The target is a FeoA-like domain protein from Bacillaceae, with this sequence: MVLADLKQGEKATIKDLSSLNQLVKTRLMNLGIYLGSEVNVKTKMPLGGPCVVECNGQRIGIRLHEANSIRVEKK

The starting binder is an antibody Fv, with this sequence: VH: EVQLVESGGGLVQPGGSLRLSCAASGFTFSVDAMNWVRQAPGKGLEWVGQILSKRNKYTTHYAESVKGRFTISRDDSKNSLYLQMNSLKTEDTAVYYCARDDEDTFRYLAYWGQGTTVTVSS VL: DIVMTQTPLSLSVTPGQPASISCKSSQSLILDPGTFELNWVLQKPGQSPQRLIYEASNRDSGVPDRFSGSGSGTDFTLKISRVEAEDVGVYYCMQSWGAYTFGQGTKLEIK

Here is the predicted structure of the unmutated complex.
């Protein structure tokens, strides 16, 4: 499943980032999101806005099309 | 080399329907979100709505002013974007633009068509 | 909806002089530290809109370096260091954080 499939309050582990372009991977890595990271979906914007996740105590906006390219395993 | 060409505009009575088309070329249409933006005579720009790519499940979003009356669709095999407008009001009179989100670079409304004119009057 | 407020709504500038346009959003446009979902669009007379600036400060390809964007959070500015005749038109800020909304537009004219 992809990150965009998660509902608010759900937790998951990042399984694959290989579909993201390099600029996005670098941004996410600098924000502490990489393979094996655990994320908690805090907010899902209903109008195509970003998916806000919490990772390592930080809230990070992930664009919808980025979230559709991040494979996850739901906890 | 990116081209977006709108068509299907015209004169229609209040309560009528009209279908706009946008023909795309010069890019990989199927991977980008596509938008409709309108401009009433002498007024500013107003976003109408969008349809996301197949990867994003073709999800649609609409401005409140058009929700329930307008439907956005796409046909990736024809590189075409559509706007079905029902229950038209005089306030819908505008030039309608299609506009492309460049999802590879995350640059929103990066490319615009020339527009097609919709006039809603008695 | 996120309301975008531009000032001024009209601007008349002598060629070669600077111009500055302010845009305020009703909520923060921060995606993450250092990334802002604010864009600038120009519509020249008789033409379709064209994007100038994305992510508050990045010029699109082919945009002259006399155009610069700055700002953060809710307050953003577009500056033209030396206005030229080809710069006439209406400038819009647009947020891409949520459902896209535009400012009212700022009409730039040459004195």

All structures and binding effects described here are computed, and none has been measured. Residues are numbered sequentially along each chain, not by an antibody scheme.

The site on the target includes a helical face bearing Leu23, Val24, Arg27, Leu28 and Leu31, beside a strand running through Ile60, Gly61 and Ile62. Arg63 follows, leading into a helix with His65, Glu66, Asn68 and Ser69, while Met45, Pro46, Leu47 and Pro50 form a nonpolar patch. At the start, light-chain CDR-L1 spans the helical face and strand, CDR-L3 covers the patch, and heavy-chain CDR-H2 and CDR-H3 gather around target His65.

The first candidate carries light-chain Asp32→Trp in CDR-L1. Taken alone, this variant is predicted to bind more tightly than the starting design. The aspartate forms a salt bridge with target Arg27 and touches target Leu31. Tryptophan gives up the charge pair but stays against both residues and also reaches Val24, Leu28 and Ile60. Burying this largely hydrophobic surface seems to outweigh the lost salt bridge, along with others lost at target Asp5 and Arg63. This candidate becomes the current lead.

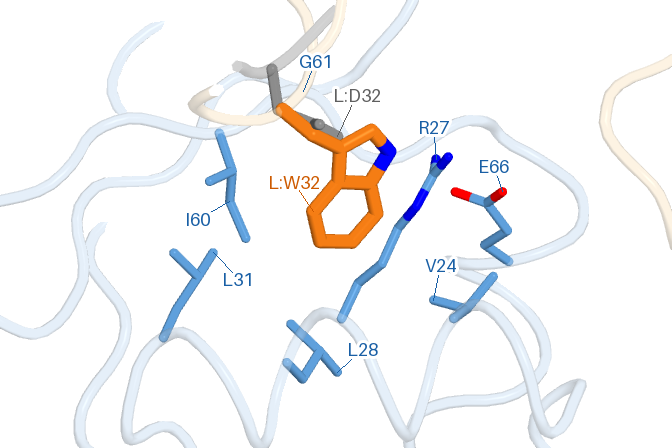
Light-chain Asp32→Trp, with the old side chain in gray, the new one in orange, and target residues including Val24, Arg27, Leu28, Leu31 and Ile60 in blue. Here and below, any dashes link polar atoms that lie close in one sampled model; the text follows the consensus of the predictions, so the two can differ.

Under light-chain Trp32→Glu, the interface is expected to become weaker than in the current lead. No reliable bound structure emerges, so the new contacts are unknown. Glutamate could in principle pair with target Arg27, but it probably cannot replace a broad ring lying over nonpolar side chains. Tryptophan stays.

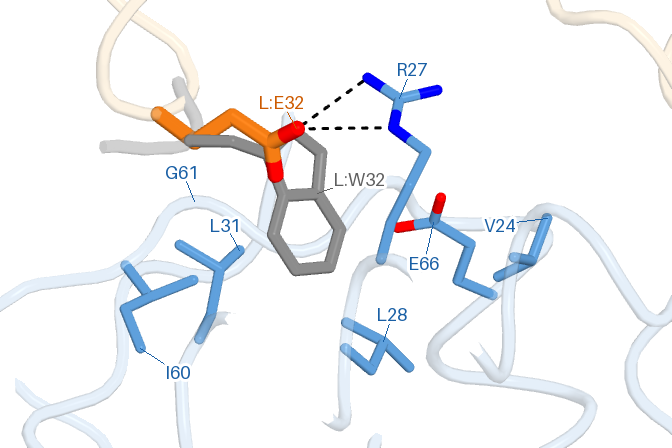
Light-chain Trp32→Glu beside target Val24, Arg27, Leu28, Leu31 and Ile60.

Owing to heavy-chain Asp104→Asn + heavy-chain Tyr108→His + light-chain Trp32→Asp, the complex is predicted to weaken. In the current lead, the two CDR-H3 residues hydrogen-bond to target Asn21 and Arg63, respectively. The candidate cannot be placed on the target with confidence. Losing the tryptophan is a plausible cause, though the substitutions are not separated here, and none is kept.

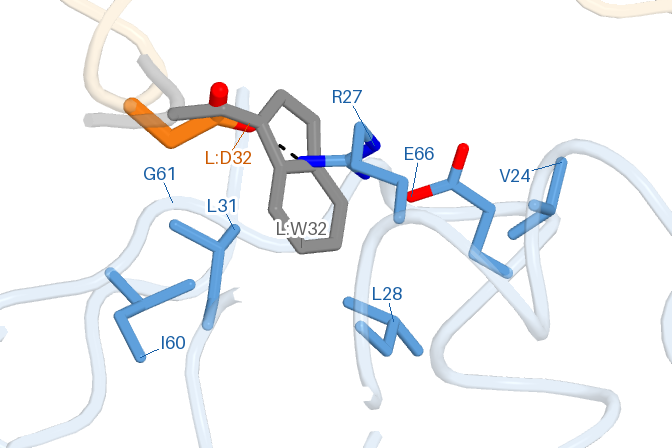
Light-chain Trp32→Asp beside target Val24, Arg27, Leu28, Leu31 and Ile60.

If heavy-chain Asn56→Gly + light-chain Ile30→Gln + light-chain Trp97→Phe is tested, it is expected to come out ahead of the current lead. Glycine in CDR-H2 gives up a hydrogen bond to target Asn68 and most of the contact with His65. Light-chain position 30 has no lasting contact before or after, while phenylalanine in CDR-L3 keeps target Met45 and Pro50 but loses Val52. Elsewhere, heavy-chain Arg55 loses its hydrogen bond to target Ser69, and light-chain Trp32 gains contact with target Ile62 and a hydrogen bond to the Gly61 backbone. Better seating of that tryptophan may explain the gain, but no single substitution can be credited. All three are carried forward.

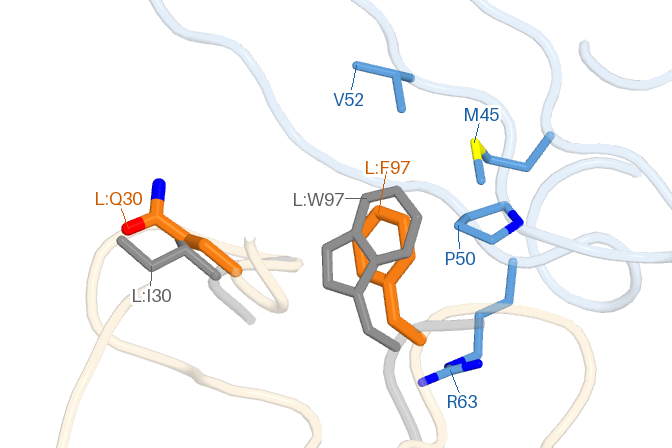
Light-chain Trp97→Phe and Ile30→Gln, with target Met45, Pro50, Val52 and Arg63.

The light-chain Gln27→Leu + Leu31→Gln variant is predicted to bind far less tightly than the current lead. Light-chain Gln27 only grazes target Met45, whereas light-chain Leu31 nestles against target Pro50, Gly61 and Arg63 and pairs its backbone with that of Gly61. The variant yields no trustworthy bound arrangement. A polar amide in the leucine's snug position is the likelier culprit, and both substitutions are dropped.

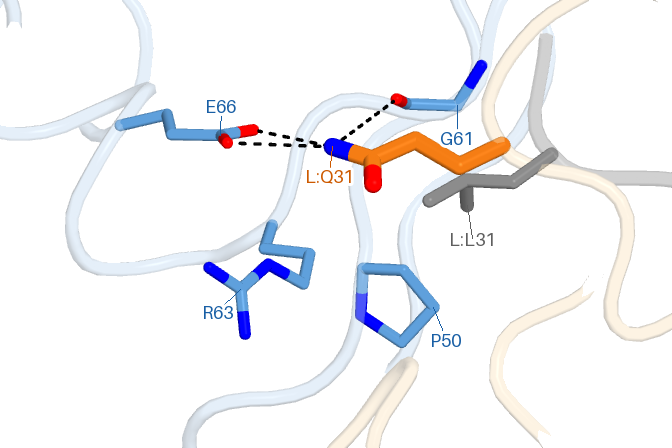
Light-chain Leu31→Gln near target Pro50, Gly61, Arg63 and Glu66.

Under heavy-chain Asp104→Tyr + heavy-chain Thr105→Val + light-chain Trp32→Asp, the modelled interface becomes much weaker. Tyrosine rests on target Asn21 in place of a hydrogen bond, and valine loses a faint contact with Leu23. Aspartate restores the salt bridge to target Arg27 but abandons Val24, Leu28 and the strand from Ile60 to Ile62. The binder also shifts, and heavy-chain Glu103 leaves target His65. The blame may be shared, but the charge pair evidently does not offset these losses, and the current lead stands.

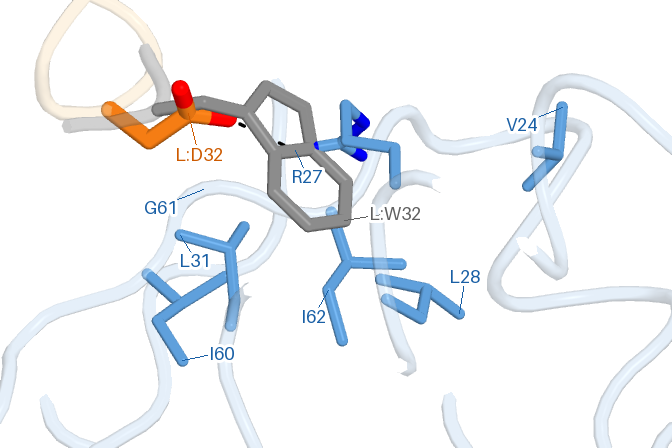
Light-chain Trp32→Asp, with target Val24, Arg27, Leu28, Leu31, Ile60 and Ile62.

Owing to heavy-chain Leu109→Gly, the complex is predicted to strengthen. Neither residue at this CDR-H3 position holds a stable contact with the target, so contacts do not explain the result. Glycine might let the loop settle more favorably, though that is conjecture. The substitution joins the current lead.

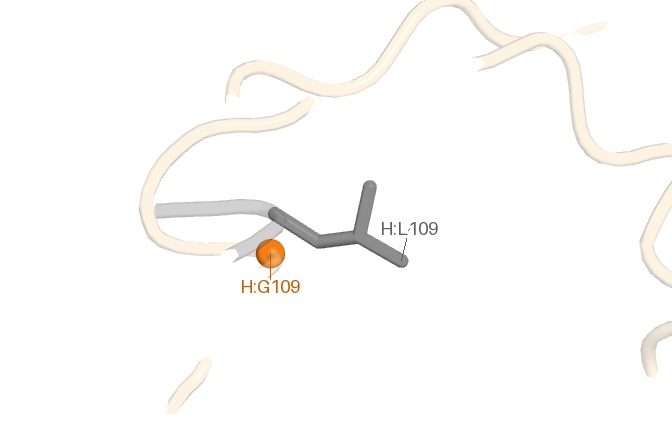
Heavy-chain Leu109→Gly, with no target residue near enough to be drawn.

If heavy-chain Tyr108→Glu is tested, it is expected to come out about level with the current lead. Tyrosine lies against target Arg63 and hydrogen-bonds to it, while glutamate forms a salt bridge instead. The exchange looks roughly even, perhaps because charged groups pay to shed water when they pair. Tyrosine is retained.

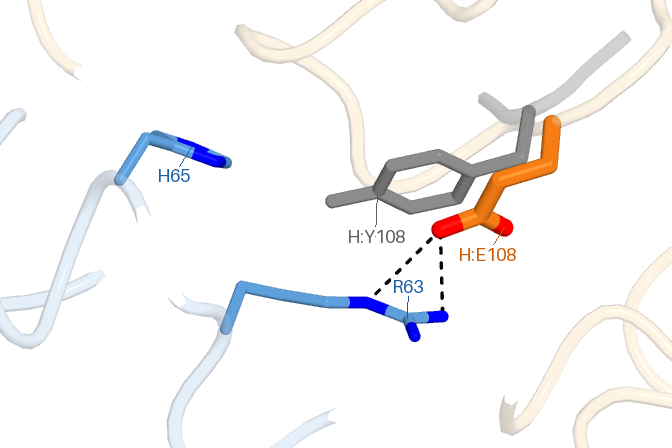
Heavy-chain Tyr108→Glu near target Arg63 and His65.

Taken alone, the heavy-chain Tyr108→Asp variant is predicted to bind about as tightly as the current lead. The shorter acid also bridges to target Arg63, and heavy-chain Phe106 picks up contact with that arginine. With light-chain Glu37 already paired to it, another acid of either length may have little to add. The current lead is unchanged.

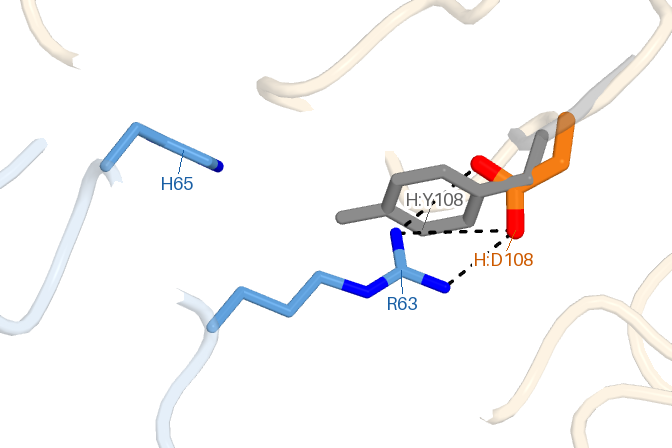
Heavy-chain Tyr108→Asp near target Arg63 and His65.

Under heavy-chain Asp104→Asn + light-chain Glu37→Leu, the interface is expected to become weaker. Asparagine preserves the hydrogen bonds to target Asn21, but leucine in CDR-L1 loses the salt bridge to Arg63 and hardly reaches it. That points to the missing glutamate, although it is not tested separately. New CDR-H2 contacts with target His65 come alongside losses at Leu23, Ile62 and Asn68. The pair is set aside.

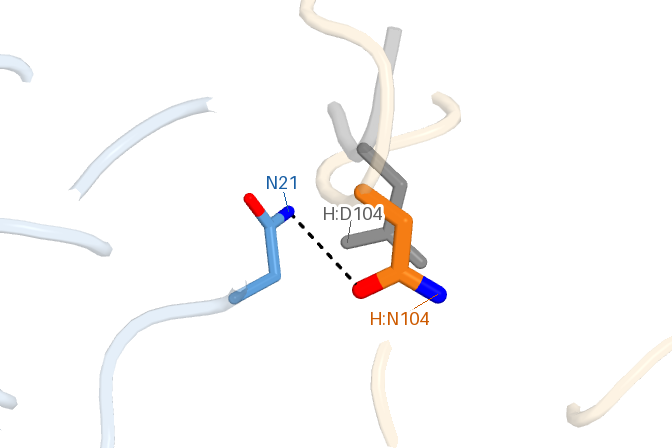
Heavy-chain Asp104→Asn beside target Asn21.

Owing to light-chain Leu31→Tyr, the modelled complex weakens greatly. Tyrosine keeps the leucine's contacts and adds hydrogen bonds to target Glu66 and the backbone of Gly61 and Arg63. However, its light-chain neighbors Trp32 and Pro33 lose their hold on target Ile62 and Ile60, respectively, and heavy-chain Lys57 leaves target Asn68. The larger ring may disturb how CDR-L1 sits on the strand, a reminder that extra hydrogen bonds need not mean a better fit. Leucine stays.

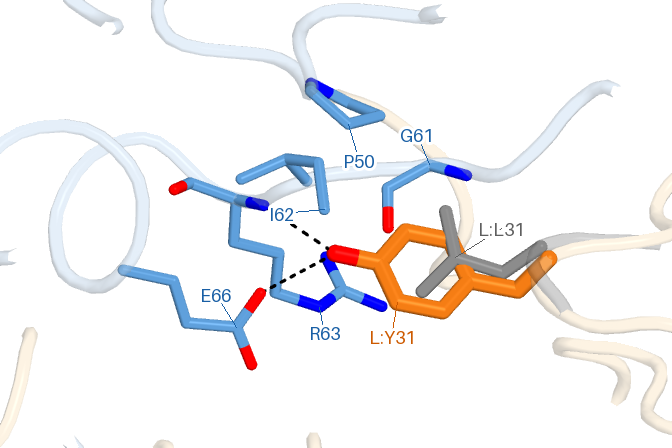
Light-chain Leu31→Tyr among target Pro50, Gly61, Ile62, Arg63 and Glu66.

If heavy-chain Glu103→Ser + Thr105→Ile + Tyr108→Asn is tested, it is expected to fall behind the current lead. Serine touches target Arg63 but gives up the glutamate's hydrogen bond and packing with His65. Isoleucine and asparagine make no lasting contact, where their predecessors brush target Leu23 and engage Arg63. Other CDR-H3 interactions with target Asn21 and Arg27 also go, suggesting a general loosening of the loop's grip. None of the three is kept.

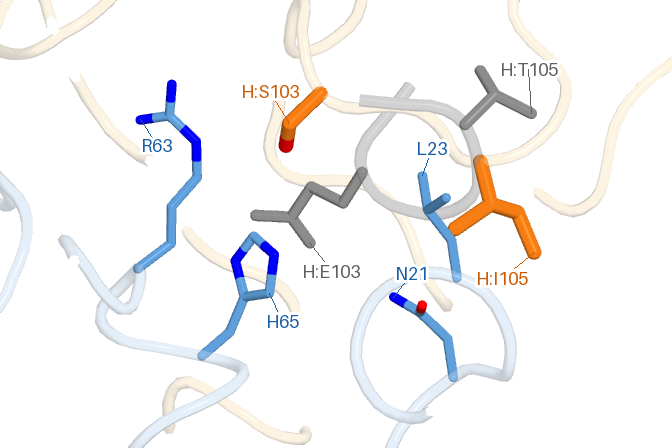
Heavy-chain Glu103→Ser and Thr105→Ile, with target Asn21, Leu23, Arg63 and His65.

The light-chain Pro33→Lys + Thr35→Trp variant is predicted to bind far less tightly than the current lead. Proline sits against target Leu31 and Ile60, whereas lysine finds no stable partner. The new tryptophan meets target Arg27 more fully than threonine does, but light-chain Trp32 loses target Ile62. Proline probably supplies both nonpolar contact and loop rigidity, though the added bulk could also do harm. Both substitutions are discarded.

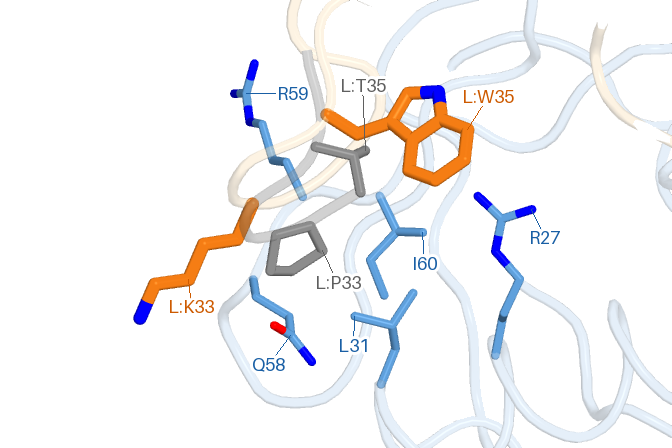
Light-chain Pro33→Lys and Thr35→Trp, with target Arg27, Leu31, Gln58, Arg59 and Ile60.

Under heavy-chain Tyr108→His + light-chain Gly98→Val, the interface is expected to become stronger. Histidine keeps only a glancing contact with target Arg63. In CDR-L3, where glycine merely brushes target Pro50, valine covers Met45, Pro46 and Leu47, and light-chain Ala99 yields its contact with the last of these. Covering this nonpolar patch plausibly outweighs the losses, including those at target Asn21 and Asn68, although valine is not tested alone. Both substitutions enter the current lead.

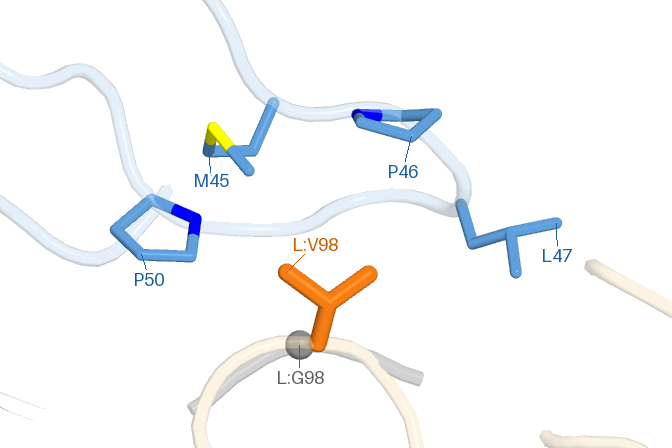
Light-chain Gly98→Val beside target Met45, Pro46, Leu47 and Pro50.

Owing to heavy-chain Phe106→Leu, the complex is predicted to strengthen. Phenylalanine in CDR-H3 contacts target Leu23, Val24 and Arg27, while leucine keeps only Leu23. In return, heavy-chain Leu52 settles against target His65 and heavy-chain Ser53 hydrogen-bonds to it. The smaller side chain may allow CDR-H2 to approach more closely, and the substitution is kept.

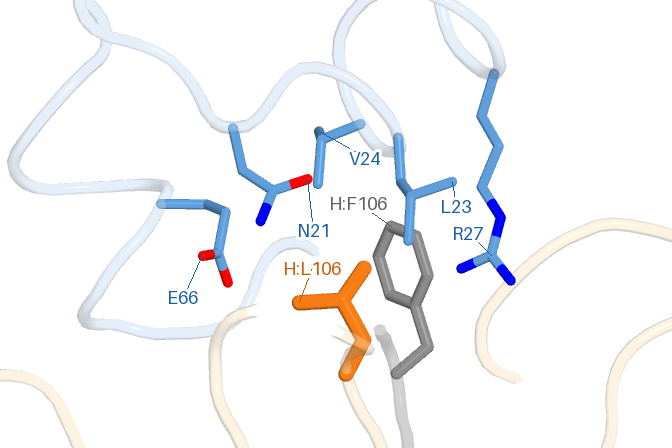
Heavy-chain Phe106→Leu near target Asn21, Leu23, Val24, Arg27 and Glu66.

This last candidate is the best overall, with this sequence: VH: EVQLVESGGGLVQPGGSLRLSCAASGFTFSVDAMNWVRQAPGKGLEWVGQILSKRGKYTTHYAESVKGRFTISRDDSKNSLYLQMNSLKTEDTAVYYCARDDEDTLRHGAYWGQGTTVTVSS VL: DIVMTQTPLSLSVTPGQPASISCKSSQSLQLWPGTFELNWVLQKPGQSPQRLIYEASNRDSGVPDRFSGSGSGTDFTLKISRVEAEDVGVYYCMQSFVAYTFGQGTKLEIK

It carries heavy-chain Asn56→Gly + Phe106→Leu + Tyr108→His + Leu109→Gly and light-chain Ile30→Gln + Asp32→Trp + Trp97→Phe + Gly98→Val. It is predicted to bind far better than the starting design, and its interface is modelled with confidence.

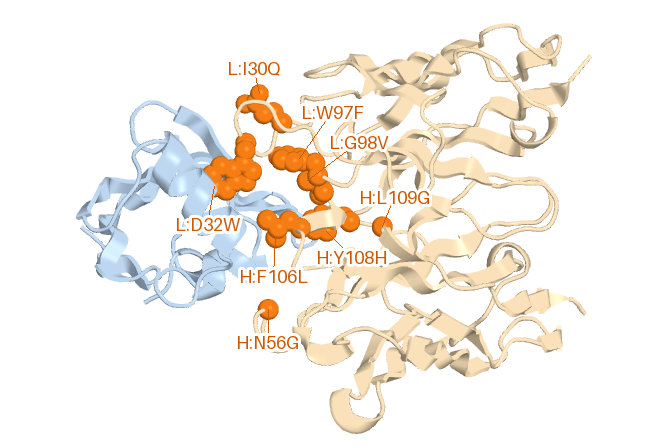
The whole final complex, with the target in pale blue, the binder in pale orange, and side chains that differ from the start as orange spheres.

Against this target, the predictions favor a closely fitted hydrophobic CDR-L1. Light-chain Leu31 sits at target Pro50 and Gly61, light-chain Trp32 spreads a large aromatic ring between the helical face and the strand, and light-chain Pro33 rests on target Leu31 and Ile60. Nonpolar side chains at light-chain positions 97 and 98 appear to suit the patch around target Met45. Among polar contacts, the predictions support keeping light-chain Glu37 for target Arg63 and heavy-chain Glu103 for target His65, though that evidence comes from combined substitutions. In the heavy chain they also prefer leucine to phenylalanine at 106 and glycine to leucine at 109, while 108 accepts several side chains and gains nothing clear from an acid. They disfavor an acid at light-chain 32, a bulky aromatic or probably a polar amide at light-chain 31, and changes that buy a salt bridge or hydrogen bond at the cost of CDR-L1's nonpolar fit.